# Editing a minibinder against chorismate mutase

The target was chorismate mutase from Polyangiaceae, possibly a single domain of it.

Target sequence: MTDPSVADRHLLERRARIDAIDRALLELVARRRALVADLFLVKHRHHLPLIDPARESTLLEERRAAAERLGVPADLAEHIFQAILDASHAAALAFTPPAASSESPQIEPSDDKPPHRGRSPA

Starting minibinder: SEEEEEVEEGIEFLRGNIAYIKKMKKSPKKKKYAKYVRLNKKIALRYMARLLERLKKSGNEKLIEKVKELLKEVLQ

Backbone model:
């Protein structure tokens, strides 16, 4: 018979591991969203549509296959990545025409890059 | 001017988007793509609205008319 306080500790430890994994998943999703935003700027510059259904179909097929190699249900992977793609569709709907100088302006002075002073006028 | 260059780039983006929508409509997979056609039309329409807001402030009638012609094309 397991002491209840030992069982509670086991449960809390497992929950903490799951919480850490979930935090890492969200960090990866945030990085992916930033890359998608960059990709939208590239597509805009090359006059391509922001959303490409053939690419999305291939992506979902590839993620299902990768899930199978990892022992993850393929349907779970499809649901996860479909939700991620739906978020990219919302971002595409919010996409605004970029300013011409956003690409390579060179407003440069320089090295104003330290971070926090906001921006140097330059 | 820089604004005119920004808008001309946006017009070219819209032309590419419209061409892709037409390609999806003619695909053997057009039934499968119907949802994406509607999505890309909506993206184009919202982009045009934002472009027109910039153009109204500057009053560039020539570019406004170009965007309006693209609007008619998307709505076909």
């Amino acid at each position: 018979m397991t002491d209840p306080s030992v069982a509670d500790r086991h449960l809390l430890e497992r929950r903490a591991r799951i919480d850490a994994i979930d935090r890492a998943l969200l960090e990866l999703v945030a990085r992916r969203r930033a890359l998608v935003a960059d990709l939208f700027l590239v597509k805009h510059r090359h006059h391509l549509p922001l959303i490409d259904p053939a690419r999305e179909s291939t992506l979902l097929e590839e993620r299902r296959a990768a899930a199978e190699r990892l022992g993850v249900p393929a349907d779970l992977a499809e649901h996860i990545f479909q939700a991620i793609l739906d978020a990219s569709h919302a971002a595409a709907l919010a996409f605004t025409p970029p300013a011409a100088s956003s690409e390579s302006p060179q407003i440069e002075p320089s090295d104003d890059k330290p971070p926090h002073r906001g921006r140097s006028p330059a | 001017s820089e604004e005119e260059e920004e808008v001309e780039e946006g017009i070219e983006f819209l032309r590419g988007n419209i061409a892709y929508i037409k390609k999806m409509k003619k695909s053997p997979k057009k039934k499968k793509y119907a949802k994406y056609v509607r999505l890309n039309k909506k993206i184009a329409l919202r982009y045009m609205a934002r472009l027109l807001e910039r153009l109204k402030k500057s009053g560039n009638e020539k570019l406004i008319e170009k965007v309006k012609e693209l609007l008619k094309e998307v709505l076909q």

All structures and binding effects described here were computed, not measured.

1. The first trial, Y47S in the binder's second helix, lowered predicted affinity. Tyr47 had hydrogen-bonded to target His44 and packed against His44, Phe95 and Pro97, whereas serine only grazed Pro97. Serine also has a hydroxyl, but its side chain was probably too short to reach the histidine. The starting design remained the best design so far.

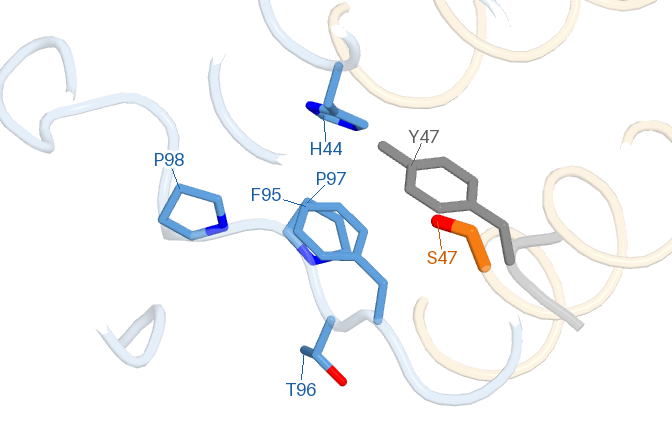
Y47S beside target His44 and Phe95 to Pro98, with the old side chain gray, the new one orange and target residues blue. Each close-up shows one of several predicted models, with close polar atoms joined by dashes; the text goes by what most predictions agree on, which may be fewer bonds.

2. With Y33I, also in the second helix, predicted affinity was about the same. Tyr33 had rested against target Pro53, and isoleucine made no lasting contact with the target. That suggested the ring contributed little, perhaps because binder Tyr20, Met24 and Tyr36 also covered this proline. The edit was not kept.

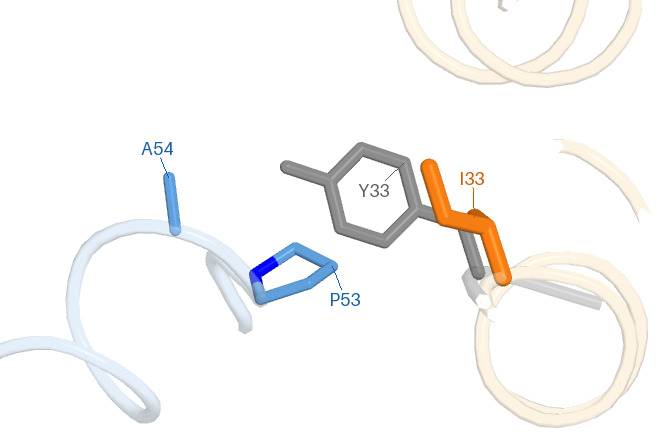
Y33I near target Pro53 and Ala54.

3. The L39M variant underperformed by a wide margin in silico. Leu39, in the second helix, had fitted against target Ile51, His89 and Leu93. Methionine reached Ile51 and His89 but lost Leu93, and a new contact between binder Ile43 and target Ile51 did not compensate. This largely hydrophobic patch seemed to suit a branched side chain better than a longer, more flexible one.

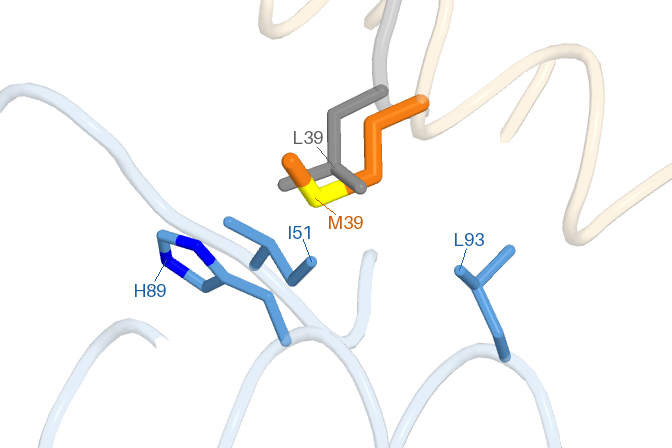
L39M with target Ile51, His89 and Leu93.

4. Y47A was expected to give a weaker binder. Alanine still packed against target Pro97, but the tyrosine's contacts with His44 and Phe95 disappeared. Elsewhere, binder Tyr20 and Met24 came away from target Pro53, and Tyr20 lost its hydrogen bond to Asp52. As with serine, removing the ring appeared to disturb contacts well beyond the edited position.

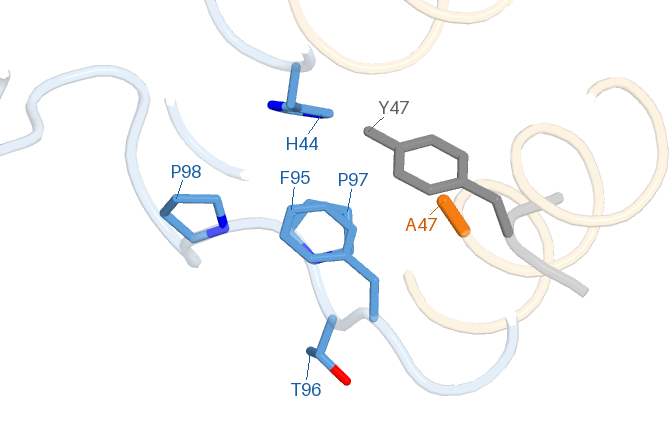
Y47A beside target His44, Phe95 and Pro97.

5. When K32A and Y36A were made together in the second helix, the modelled interface deteriorated. Lys32 had only brushed target Ser57, and Ala32 made no stable contact. Tyr36 had packed against target Ile51 and Pro53 and hydrogen-bonded to Glu56, while Ala36 retained only Pro53. A new salt bridge from binder Lys35 to target Asp86 was not enough to offset the change. Losing the tyrosine was the likelier cause, but neither edit was tested alone.

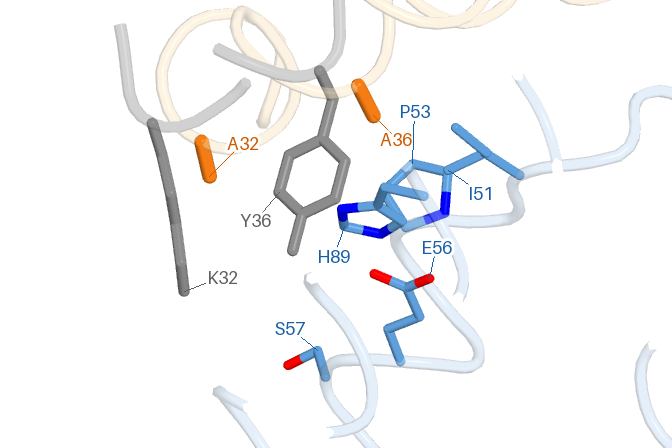
K32A and Y36A with target Ile51, Pro53, Glu56, Ser57 and His89.

6. Predicted affinity fell sharply with F13I, in the first helix. Phe13 had lain against target His44, His47 and Leu50. The variant could not be placed on the target with confidence, so its contacts were unknown. Isoleucine is hydrophobic too, but it lacks the broad, flat face that may have let phenylalanine span the histidines and the leucine.

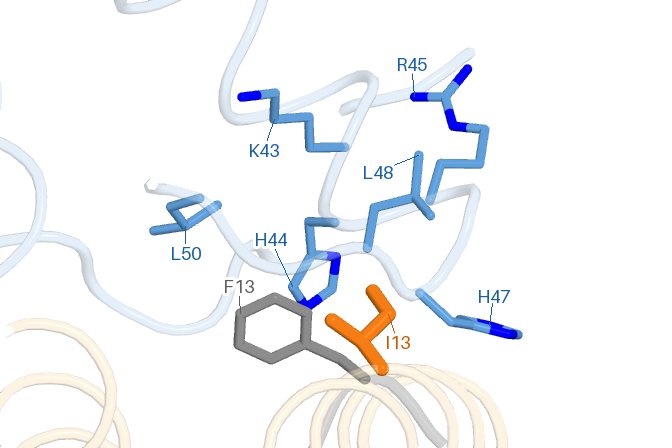
F13I, overlaid on the earlier design's pose, near target His44, His47 and Leu50.

7. The pair N17T, in the first helix, and E53R, in the second, left predicted affinity essentially unchanged. Asparagine and threonine at binder position 17 both skimmed target Pro49, and neither glutamate nor arginine at binder position 53 engaged the target. Binder Arg54 let go of target Pro97, and Arg50 of Thr96, with no evident net cost. Neither edit was carried forward.

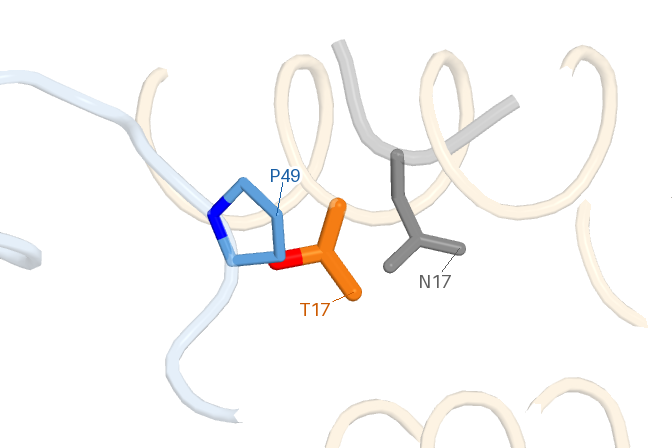
N17T next to target Pro49.

8. E9D, in the first helix, performed about as well in silico as the best design so far. Glu9 had hydrogen-bonded to target His47, and aspartate did the same. The shorter side chain offered the same carboxylate and could still reach, which probably explained the tolerance. Glu9 stayed.

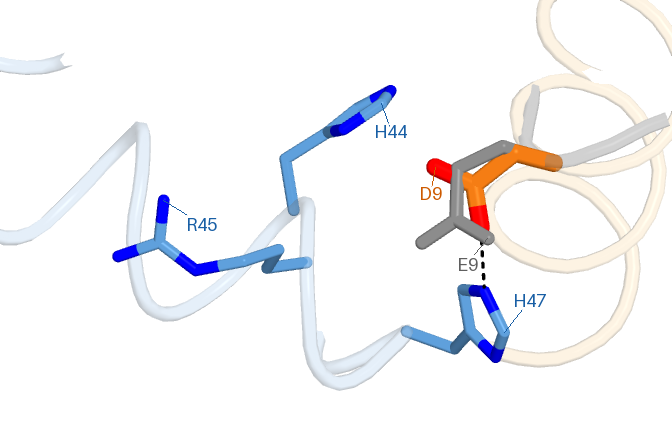
E9D with target His44, Arg45 and His47.

9. Y20R lowered predicted affinity. From the first helix, Tyr20 had packed along target Pro49, Asp52 and Pro53 and hydrogen-bonded to Asp52. Arginine might have paired with that aspartate, but it contacted only Pro49, and binder Arg54 also lost its hold on target Pro97. Prolines pack well against aromatic rings, so this stretch probably needed a flat surface more than a positive charge.

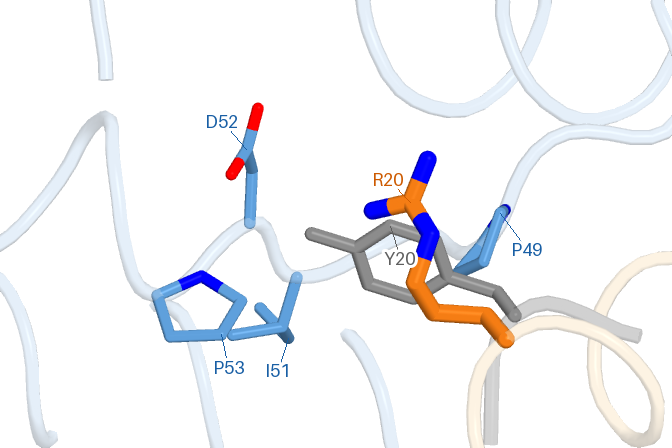
Y20R beside target Pro49, Ile51, Asp52 and Pro53.

10. The modelled interface deteriorated greatly with Y47F, which removed only a hydroxyl group. Phenylalanine still packed against target His44 and Pro97, but lost the hydrogen bond to His44 and the contact with Phe95. Hydrogen bonds from binder Tyr36 to target Glu56 and from binder Arg54 to the target backbone also vanished. The hydroxyl therefore seemed important for seating the second helix. The contacts did not explain why phenylalanine fared worse than serine or alanine.

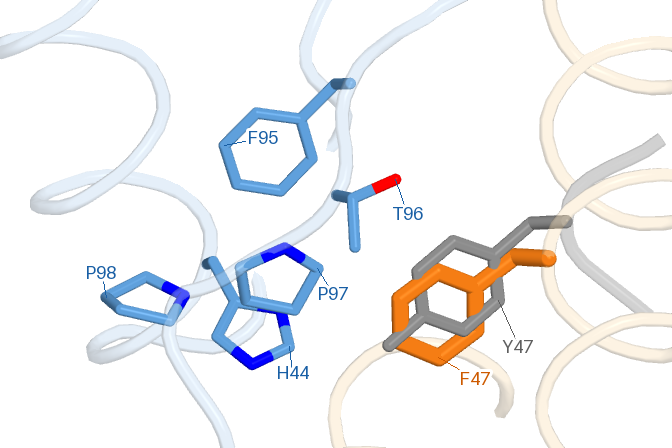
Y47F beside target His44, Phe95 and Pro97.

11. The same substitution in the first helix, Y20F, raised predicted affinity. Phenylalanine preserved the packing against target Pro49, Asp52 and Pro53 while giving up the hydrogen bond to Asp52, and binder Glu2 gained a contact with target Ala100. Taken with the arginine result, this pointed to the ring as the useful part of Tyr20. Its hydrogen bond may not have repaid the cost of stripping water from the hydroxyl. This variant became the best design so far.

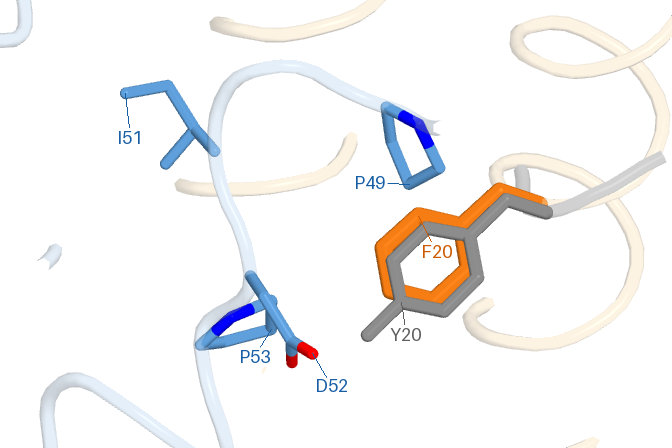
Y20F beside target Pro49, Ile51, Asp52 and Pro53.

12. Adding Y47L to the Phe20 design was expected to make a much weaker binder. Leucine touched target Pro97 but neither His44 nor Phe95. Among other rearrangements, binder Glu9, Tyr36 and Arg50 lost hydrogen bonds to target His47, Glu56 and Leu93, respectively. Hydrophobic bulk was apparently no substitute for a ring that held a hydroxyl next to His44, and Tyr47 was retained.

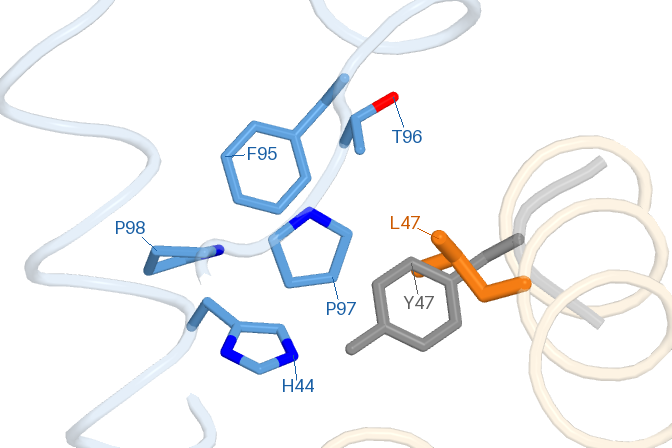
Y47L beside target His44, Phe95 and Pro97.

13. E6A, early in the first helix, outperformed the best design so far in silico. Glu6 had packed against target Ala99 and Ala100 and hydrogen-bonded to the backbone of Ala100, whereas alanine simply touched Ala100. Nearby, binder Tyr47 gained a contact with target Thr96, and Arg54 traded its packing on Pro97 for a hydrogen bond to the backbone of Pro98. A small, uncharged side chain may have let this proline- and alanine-rich loop settle more comfortably. Ala6 was carried forward alongside Phe20.

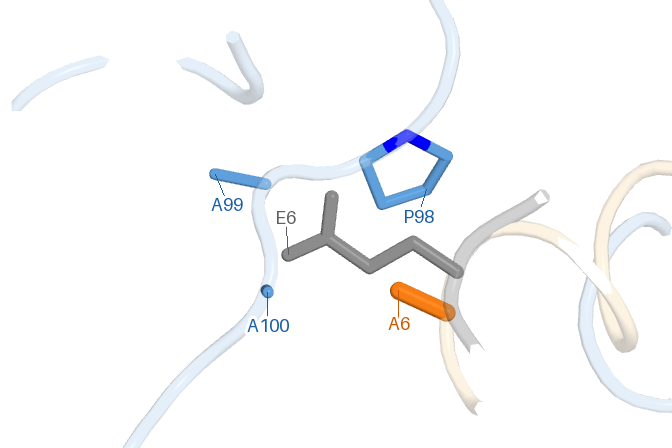
E6A with target Pro98, Ala99 and Ala100.

14. Predicted affinity fell with R54E, in the second helix. Arg54 had hydrogen-bonded to the backbone of target Pro97 and Pro98, and glutamate made no persistent contact. The proline backbone offers carbonyl oxygens, to which arginine can donate hydrogen bonds but a carboxylate cannot. That mismatch probably accounted for the loss, and Arg54 stayed.

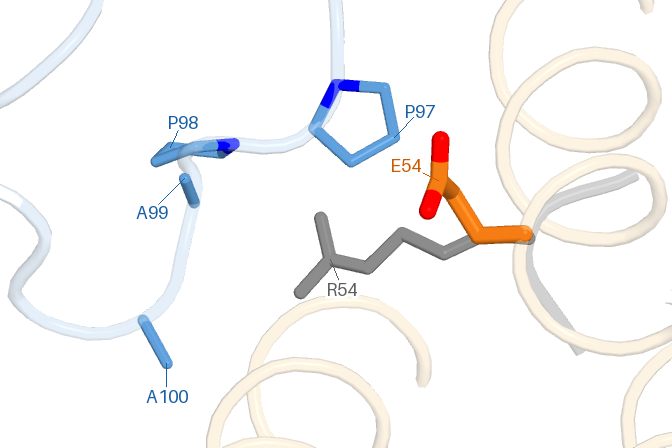
R54E near target Pro97 to Ala100.

15. Together, V7D and N17T in the first helix improved the modelled interface. Neither Val7 nor Asp7 had a lasting contact with the target, and Thr17 just grazed target Pro49, where Asn17 had by now no stable contact. Farther away, binder Asn40 gained a hydrogen bond to the backbone of target Ile51 and Ile43 packed against that residue, while Tyr47 lost Thr96. The benefit may thus have been indirect. It could not be assigned to either edit, and the earlier pair containing N17T had been neutral. Both edits entered the best design so far.

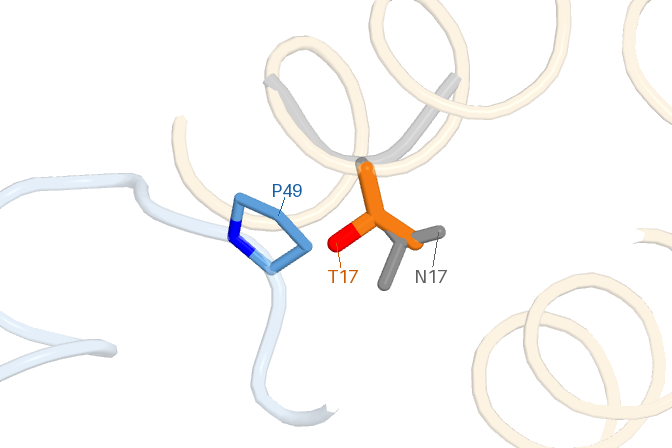
N17T next to target Pro49.

16. N40R, in the second helix, was expected to yield a far weaker binder. Arginine kept Asn40's hydrogen bond to the backbone of target Ile51 and added packing against Pro49 and Pro53. However, the binder shifted on the target: its Phe20 lost Asp52 and Pro53, and its Met24 lost Pro53. The long side chain seemed to crowd out packing that was worth more than its own. The edit was dropped.

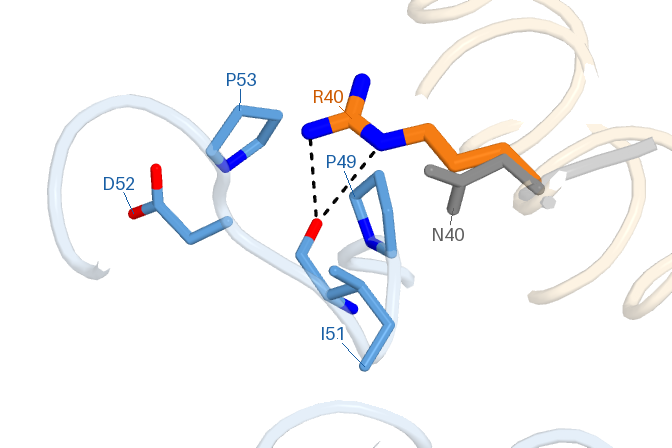
N40R with target Pro49, Ile51, Asp52 and Pro53.

The best design overall came from trial 15 and carried E6A, V7D, N17T and Y20F. It far outperformed the starting design in silico, and its interface was modelled with confidence.

Final sequence: SEEEEADEEGIEFLRGTIAFIKKMKKSPKKKKYAKYVRLNKKIALRYMARLLERLKKSGNEKLIEKVKELLKEVLQ

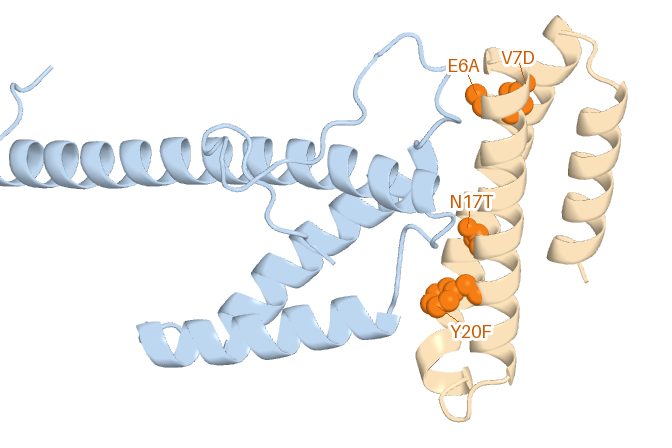
The final complex, with the target pale blue, the binder pale orange and the side chains that differ from the start as orange spheres.

For this target, the predictions favored aromatic rings at key binder positions: Phe13 against target His44 and Leu50, Phe20 along Pro49, Asp52 and Pro53, and Tyr47 between His44, Phe95 and Pro97. Position 47 needed both ring and hydroxyl, while position 20 did better with the ring alone. Binder Tyr36, reaching target Ile51, Pro53 and Glu56, was probably worth keeping too.

The target's patch around Ile51 and Leu93 suited the binder's branched Leu39, with Ile43 alongside. Exposed target backbone was met by binder hydrogen-bond donors: the compact Asn40 at Ile51, Arg50 (never edited) at Leu93 and Phe95, and Arg54 at Pro97 and Pro98. Alanine was preferred to glutamate at binder position 6, and Asp7 and Thr17 were favored as a pair. Positions 9 and 33 tolerated the substitutions tried.

The predictions argued against replacing binder Tyr47, and against isoleucine at 13, arginine at 20 or 40, methionine at 39 and glutamate at 54.